Student: The target is a DUF4280 domain-containing protein from Flavobacteriales, and its site is made of loops.

Target sequence: MSQHITDTTQLKCDKGTSPTPLTVTSQSFMSIDGKLQATEEDKQLNTNIKPFGMCSVLRSSCTPAPIKWDNTSDFKIEDKKELLDSSTCQCSVGGQISVVKSAQNFVEE

Starting minibinder: DKRAKRITKDFEEGILNHRRKKGIELRQIFGREFEDGNTVEVIRFVDKKTGKVLEKLGFVVDKGILHIKVYRDGKLVQPREARL

Backbone model:
């Protein structure tokens, strides 16, 4: 089951060497467990998506070039689609950015 | 509150759109429930063909915070909070 993601969610690139945390700036009022929810607008270089160490395509330091988030939620925050742990973001350099999934399960009733 | 209404509308549309993509038409039933000593506004989304409740959306405002719960096929989907 896909879970919605938030600020501090770890991201990875399949061409990168290190995961980095997502920073949410697209909205400031909707939270899950005290952390702001991410939206499809959280895709700006260095603001939202930070370098993933070294890039095997560039053969140098990662410079993320996010295009857009895919596989987004049907739920929206102010007309911006929410992100899921199954969402991906293509980098125009050639890598795919995705969510590092935790072994922890979300508790359901 | 204008923000609370906008948030509620967005969740309703999200639920309706999710099921519409699967060819399912929903009917909404509005109500209130008691939960942990609090009155919670509730919307039940009923499959028009089967009569089953497929989604339930619950809202309550407490101290300027809107608390939101969505139940999908009887299972709680990540609860949310919104600062109003």
């Amino acid at each position: 089951m896909s879970q919605h993601i938030t600020d501090t969610t770890q991201l990875k690139c399949d061409k990168g060497t290190s995961p980095t945390p997502l920073t949410v700036t697209s909205q400031s009022f909707m939270s899950i467990d005290g952390k702001l929810q991410a939206t499809e607008e959280d895709k700006q270089l260095n603001t939202n998506i930070k370098p993933f160490g070294m890039c095997s395509v560039l053969r140098s330091s990662c410079t993320p070039a996010p295009i857009k988030w895919d596989n987004t939620s049907d739920f929206k925050i102010e007309d911006k689609k929410e992100l899921l742990d199954s969402s991906t973001c293509q980098c125009s350099v050639g890598g795919q950015i995705s969510v590092v999934k935790s072994a922890q399960n979300f508790v359901e009733e | 509150d204008k923000r609370a209404k906008r948030i509620t509308k967005d969740f309703e549309e999200g639920i309706l759109n999710h099921r519409r993509k699967k060819g399912i038409e929903l009917r909404q039933i509005f109500g209130r429930e008691f939960e942990d000593g609090n009155t919670v506004e509730v919307i039940r989304f009923v499959d028009k063909k089967t009569g089953k409740v497929l989604e339930k959306l619950g809202f309550v405002v407490d101290k300027g915070i809107l608390h939101i719960k969505v139940y999908r096929d009887g299972k709680l989907v990540q609860p949310r909070e919104a600062r109003l």

How do they meet?

Tutor: Every structure and binding effect here is computed rather than measured. The binder's first helix lies against target Phe29, Met30, Asp74, Phe75 and Glu78. Its fifth strand pairs with the target backbone at Phe29 and Ser31, while binder Arg80 forms a salt bridge with target Glu82.

Student: The starting binder is our incumbent, the best design so far. What do p.Phe11Tyr, p.Val70Glu and p.Glu81Leu do to it?

Tutor: The predicted effect is negative. Helix residue 11 keeps target Phe75 but loses target Met30, perhaps because a hydroxyl suits that greasy patch poorly. Binder Leu81 preserves the backbone pairing, and position 70 has no lasting contact either way.

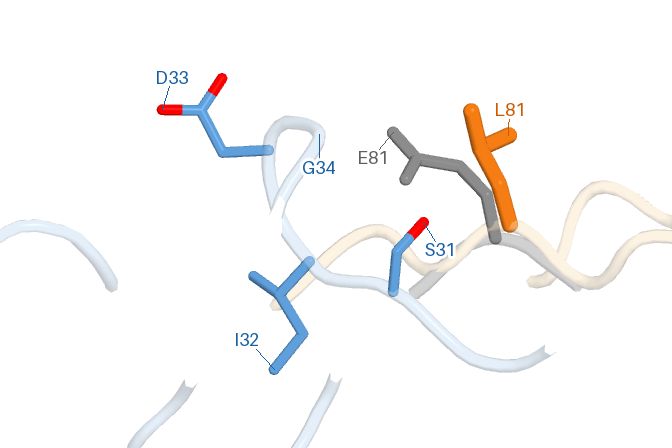
Mutation p.Glu81Leu near target Ser31 and Ile32, with the old side chain gray, the new orange and target residues blue. In every panel, a dashed line is a polar contact in that particular model; the text goes by what most predictions agree on, which may be fewer bonds.

Student: What about p.Arg6His with p.Ala82Leu?

Tutor: The modelled interface deteriorates. Binder His6 adds a hydrogen bond to target Asp79, but strand residue 82 shifts from target Met30 to Phe29, and binder Gln78 stops resting on target His4. Leucine's bulk may displace the strand.

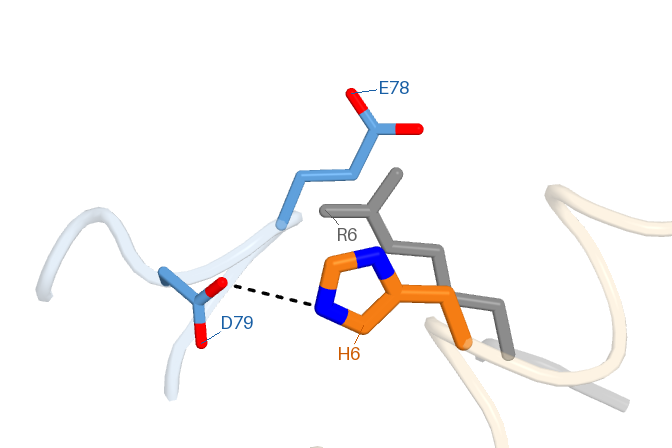
Mutation p.Arg6His beside target Glu78 and Asp79.

Student: And p.Ile15Val with p.Lys75Gln?

Tutor: The predicted effect is neutral. The smaller valine still reaches target Phe75 from the helix, and binder Lys75 has only glancing contacts to lose.

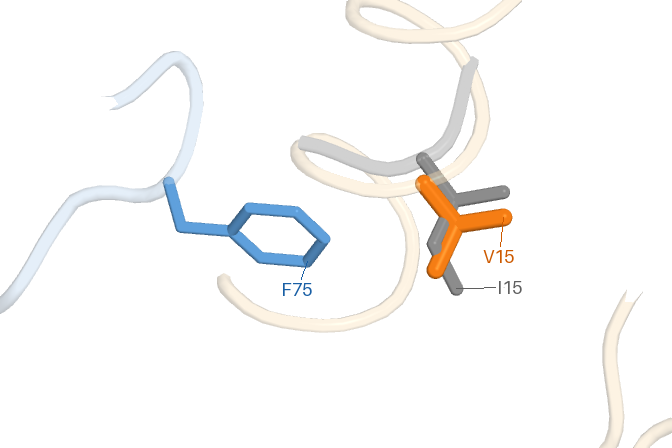
Mutation p.Ile15Val beside target Phe75.

Student: How do p.Gly14Trp, p.Ile68Leu and p.Ala82Tyr fare?

Tutor: They are predicted to destabilize the complex greatly. Both new rings find hydrophobic partners, yet binder positions 7 and 68 lose target Met30, and binder Arg6 and Asp10 lose target Glu78. The added bulk may push the helix away.

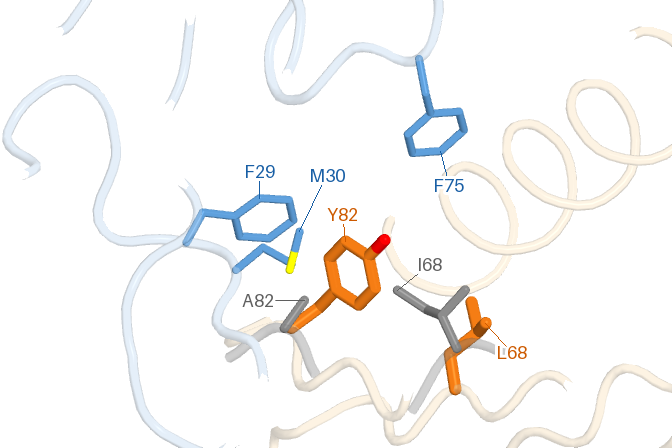
Mutations p.Ala82Tyr and p.Ile68Leu with target Phe29, Met30 and Phe75.

Student: What follows from p.Arg6Lys, p.Leu76Phe and p.Arg83Val?

Tutor: The modelled interface deteriorates. Binder Lys6 lets go of target Glu78, and binder Phe76 finds no stable partner. Valine at 83 maintains strand pairing but cannot supply arginine's hydrogen bond to the target Ser28 backbone.

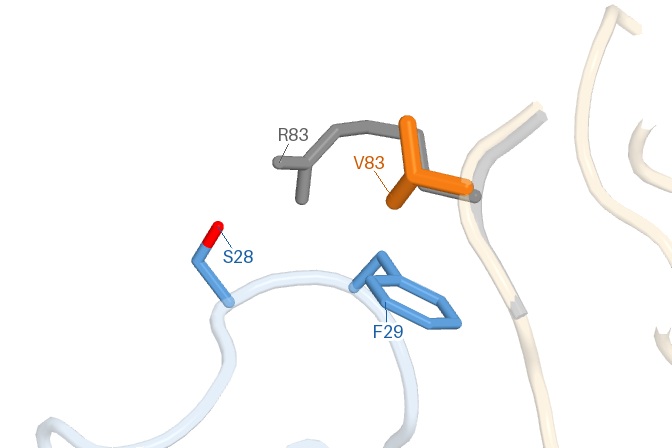
Mutation p.Arg83Val near target Ser28 and Phe29.

Student: And the trial with p.Ile68Met and p.Arg83Tyr?

Tutor: Its predicted effect is negative. Methionine retains contact with target Met30, whereas tyrosine forfeits the bond to target Ser28, a plausible cost. Binder Gln78 also loses its packing against target His4.

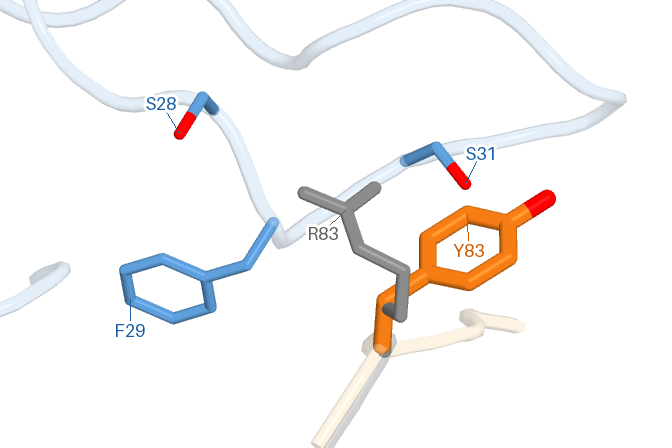
Mutation p.Arg83Tyr with target Ser28, Phe29 and Ser31.

Student: What do p.Arg3Val, p.Val70Ile and p.Arg80Val do?

Tutor: The predicted effect is strongly negative. The binder cannot be placed reliably, so its new contacts are unknown. Short valines would presumably sacrifice binder Arg3's contact with target Phe29 and binder Arg80's polar links to target Gln37 and Glu82.

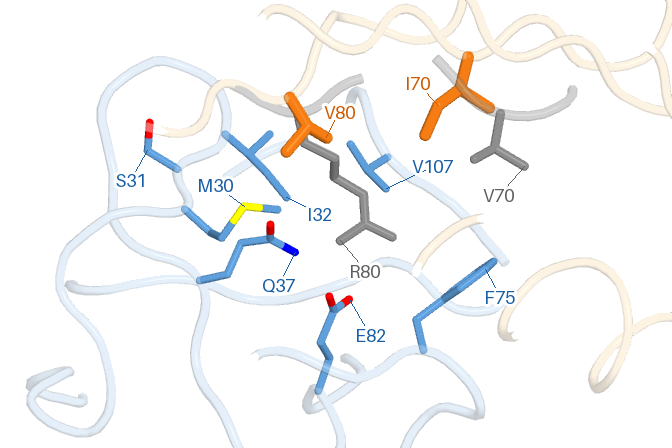
Mutations p.Arg80Val and p.Val70Ile with target Ile32, Gln37, Phe75 and Glu82.

Student: How about p.Gly14Ala, p.Arg20Glu and p.Arg83Lys?

Tutor: These are predicted to destabilize the complex. Lysine keeps the charge at 83 but misses target Ser28. Binder Ala14 meets target Phe75, yet the helix loses packing on target Asp74 and its hydrogen bond to target Glu78. Binder position 20 stays outside the interface.

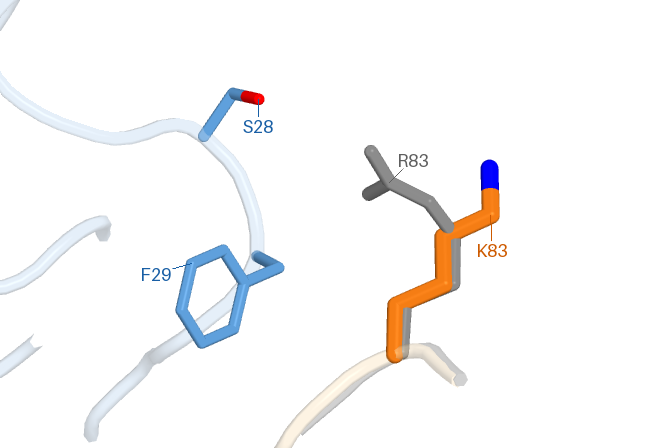
Mutation p.Arg83Lys beside target Ser28 and Phe29.

Student: What happens with p.Arg6Gln, p.Gly58Ser and p.Arg80Ala?

Tutor: The modelled interface deteriorates. Alanine at 80 gives up the hydrogen bond to target Gln37 and the salt bridge to target Glu82. Binder positions 6 and 10 also release target Glu78, while binder Ser58 adds no contact.

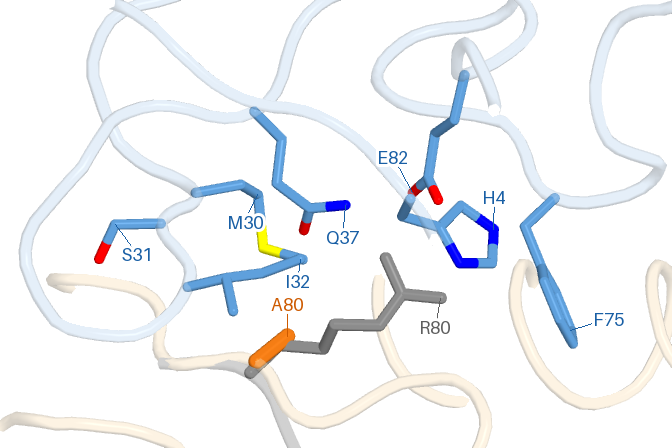
Mutation p.Arg80Ala among target Ile32, Gln37 and Glu82.

Student: And p.His18Arg with p.Ile68Val?

Tutor: The predicted effect is positive, making this the incumbent. On the helix, Arg18 lies against target Asp74 without histidine's hydrogen bond, though its positive charge may suit that acidic neighbor. Binder Val68 loses target Met30, while binder Arg80 gains target Val107. Neither mutation can be credited alone.

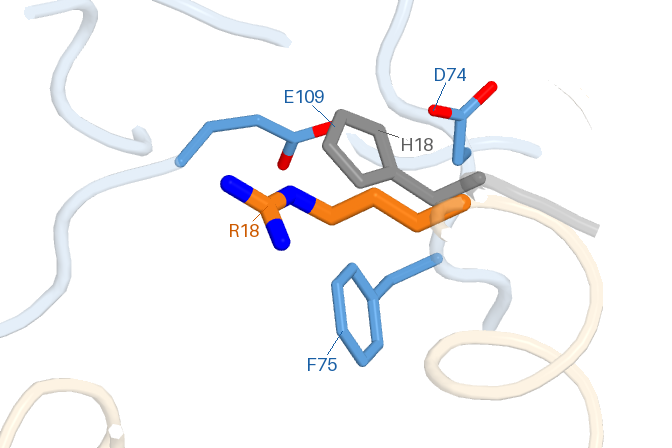
Mutation p.His18Arg near target Asp74, Phe75 and Glu109.

Student: On that background, what do p.Val77Tyr, p.Arg80His and p.Ala82Met do?

Tutor: The modelled interface deteriorates sharply. Binder His80 trades the salt bridge with target Glu82 for a hydrogen bond and no longer bonds to target Gln37. Binder Met82 keeps alanine's partners, but the strand loses hydrogen bonds to the target backbone at Glu108 and Ser28, suggesting that both ends loosen.

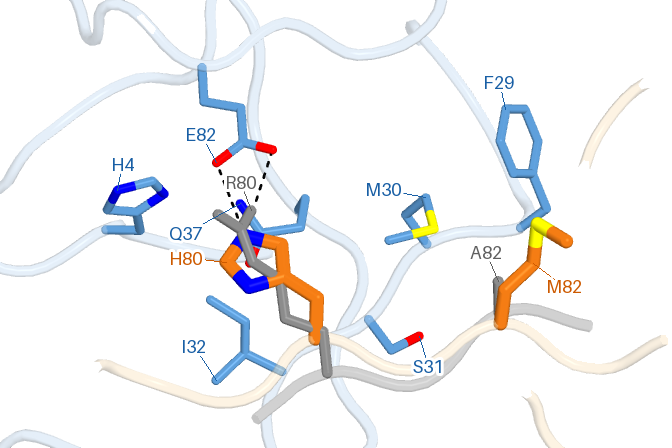
Mutations p.Arg80His and p.Ala82Met with target Phe29, Met30, Gln37 and Glu82.

Student: What about p.Glu55Asp with p.Gln78His?

Tutor: The pair is predicted to destabilize the complex. Strand residue 78 leaves target Phe75 and the target Glu108 backbone for target His4, and binder Arg83 loses target Ser28. Binder position 55 stays out of contact, so histidine seems the likelier cause.

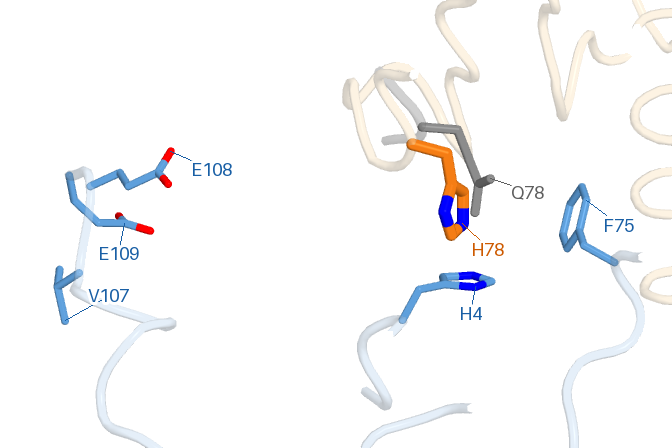
Mutation p.Gln78His near target His4, Phe75 and Glu108.

Student: How do p.Val77Thr, p.Pro79Ala and p.Arg80Lys fare?

Tutor: The modelled interface improves, and all three strand mutations join the incumbent. Binder Lys80, still long and positive, retains target Gln37 and Glu82 and adds a hydrogen bond to target His4. Binder Thr77 keeps the backbone pairing with target Glu108. Lysine's new bond may offset contacts lost at binder positions 78 and 79, but it is not tested alone.

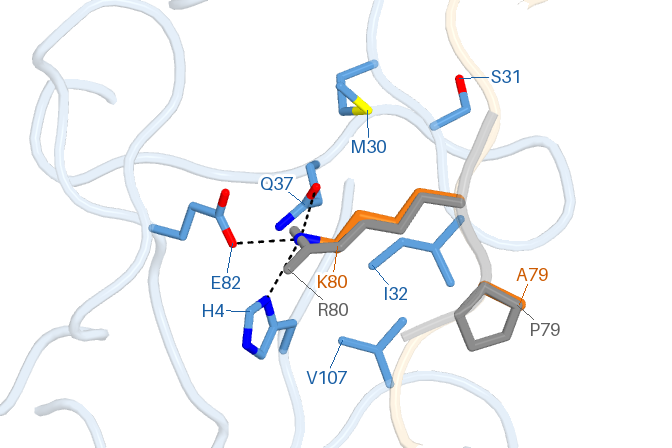
Mutations p.Arg80Lys and p.Pro79Ala with target His4, Gln37, Glu82 and Val107.

Student: And p.Arg3Met, p.Arg6Leu and p.Gln78Arg?

Tutor: They are predicted to destabilize the complex severely, and no dependable arrangement emerges. Removing the helix arginines that lean on target Phe29 and Glu78 may contribute, as may putting a charge beside target Val107.

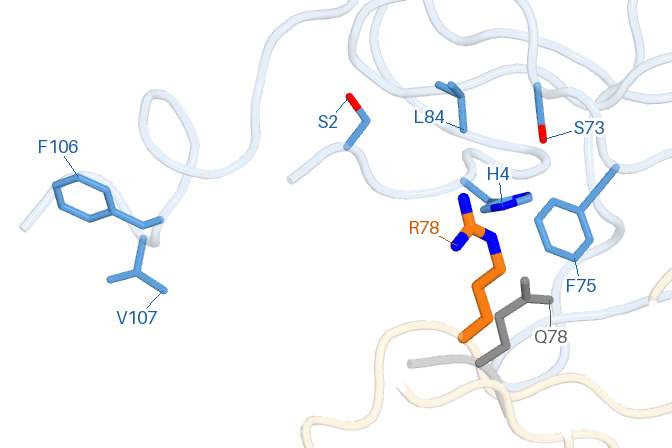
Mutation p.Gln78Arg among target His4, Phe75 and Val107.

Student: What comes of p.Glu55Asp, p.Gly64Lys and p.Leu66Met?

Tutor: This trial is predicted to stabilize the complex and gives a new incumbent. The positions lie in the binder's third strand, a loop and its fourth strand. None holds onto the target before or after, so contacts leave the gain unexplained.

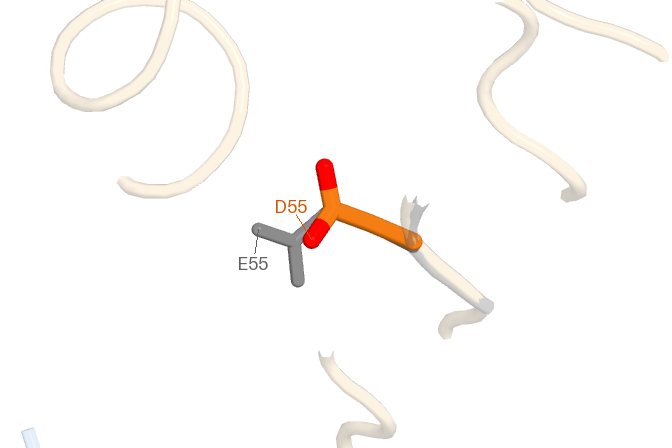
Mutation p.Glu55Asp, with no target residue near enough to draw.

Student: What about p.Phe11Met, p.Arg18Ile and p.Arg19Tyr?

Tutor: The predicted effect is about neutral, so the incumbent stays. Binder Ile18 still touches target Asp74 and Phe75, suggesting that charge there is dispensable, and binder Tyr19 has no partner. Binder Met11 loses target Met30 and binder Lys80 sheds some packing, perhaps balanced by new strand contacts with target Phe75 and Gly34.

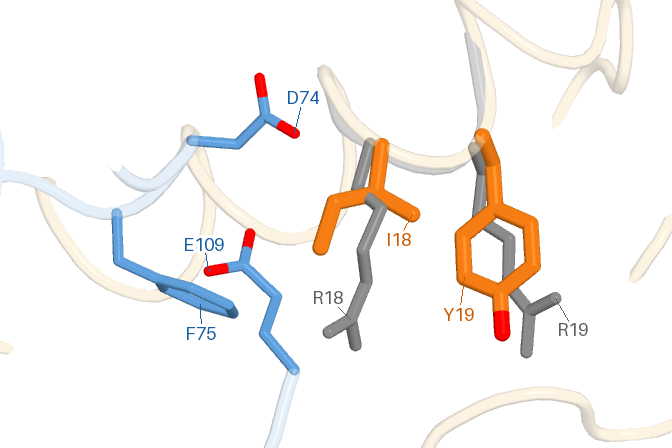
Mutations p.Arg18Ile and p.Arg19Tyr with target Asp74, Phe75 and Glu109.

Student: And p.Gly14Tyr, p.Ala82Leu and p.Arg83Ile?

Tutor: The predicted effect is heavily negative, with the binder's placement left uncertain. Larger residues may crowd target Phe75 and the target Phe29 and Met30 patch, while isoleucine's side chain cannot bond to target Ser28.

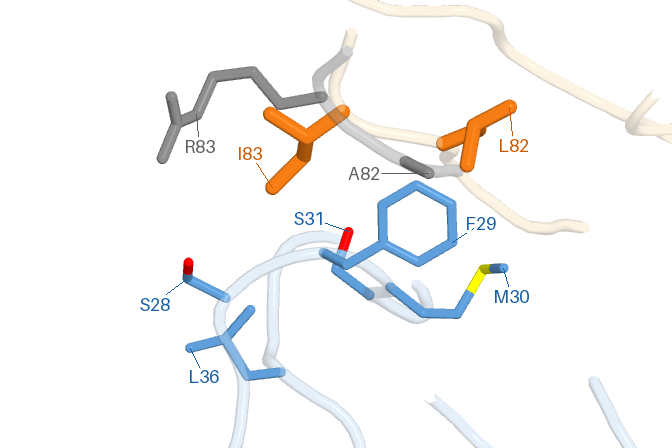
Mutations p.Ala82Leu and p.Arg83Ile near target Ser28, Phe29 and Met30.

Student: What do p.Arg6Leu, p.Asp10His and p.Gln78Tyr do?

Tutor: The modelled interface deteriorates greatly, leaving no trustworthy structure. Leucine cannot keep binder Arg6's salt bridge with target Asp79, histidine may disrupt binder Asp10's bond to the target Glu78 backbone, and tyrosine may fit poorly beside target Val107.

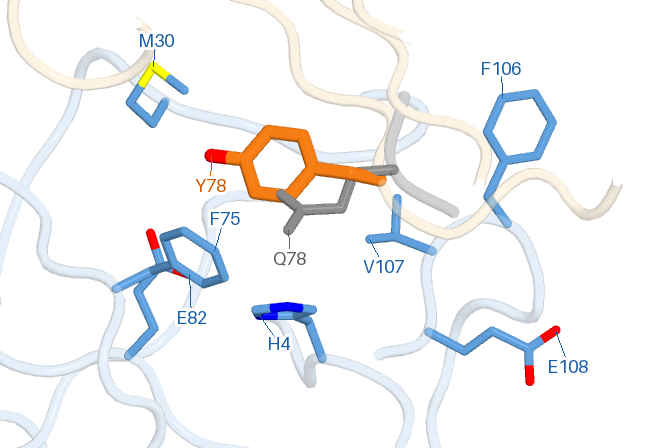
Mutation p.Gln78Tyr among target His4, Phe75 and Val107.

Student: Which design is best overall?

Tutor: The incumbent carrying p.His18Arg, p.Glu55Asp, p.Gly64Lys, p.Leu66Met, p.Ile68Val, p.Val77Thr, p.Pro79Ala and p.Arg80Lys. It is predicted to be far better than the start, with a confidently modelled interface.

Its sequence: DKRAKRITKDFEEGILNRRRKKGIELRQIFGREFEDGNTVEVIRFVDKKTGKVLDKLGFVVDKKIMHVKVYRDGKLTQAKEARL

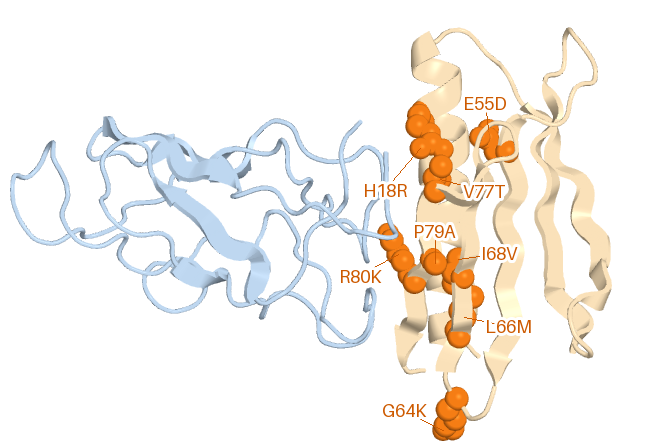
The final complex, with the target pale blue, the binder pale orange and side chains differing from the start as orange spheres.

Student: So what does this target want from a binder?

Tutor: The predictions favor a helix with hydrophobic residues at 7, 11 and 15 covering target Phe29, Met30 and Phe75. Around them, binder Arg6 and Lys21 meet acidic target residues, binder Asp10 bonds to the target backbone, and position 18 accepts arginine or isoleucine.

They also favor a strand pairing with the target backbone through binder positions 77, 81 and 83, with glutamine at 78, a long positive side chain at 80 for target Gln37 and Glu82, and arginine at 83 for target Ser28. Because mutations come in groups, individual blame is inferred, but the predictions argue against enlarging binder Gly14 or Ala82, putting short side chains at 80, or replacing binder Arg6, Gln78 or Arg83.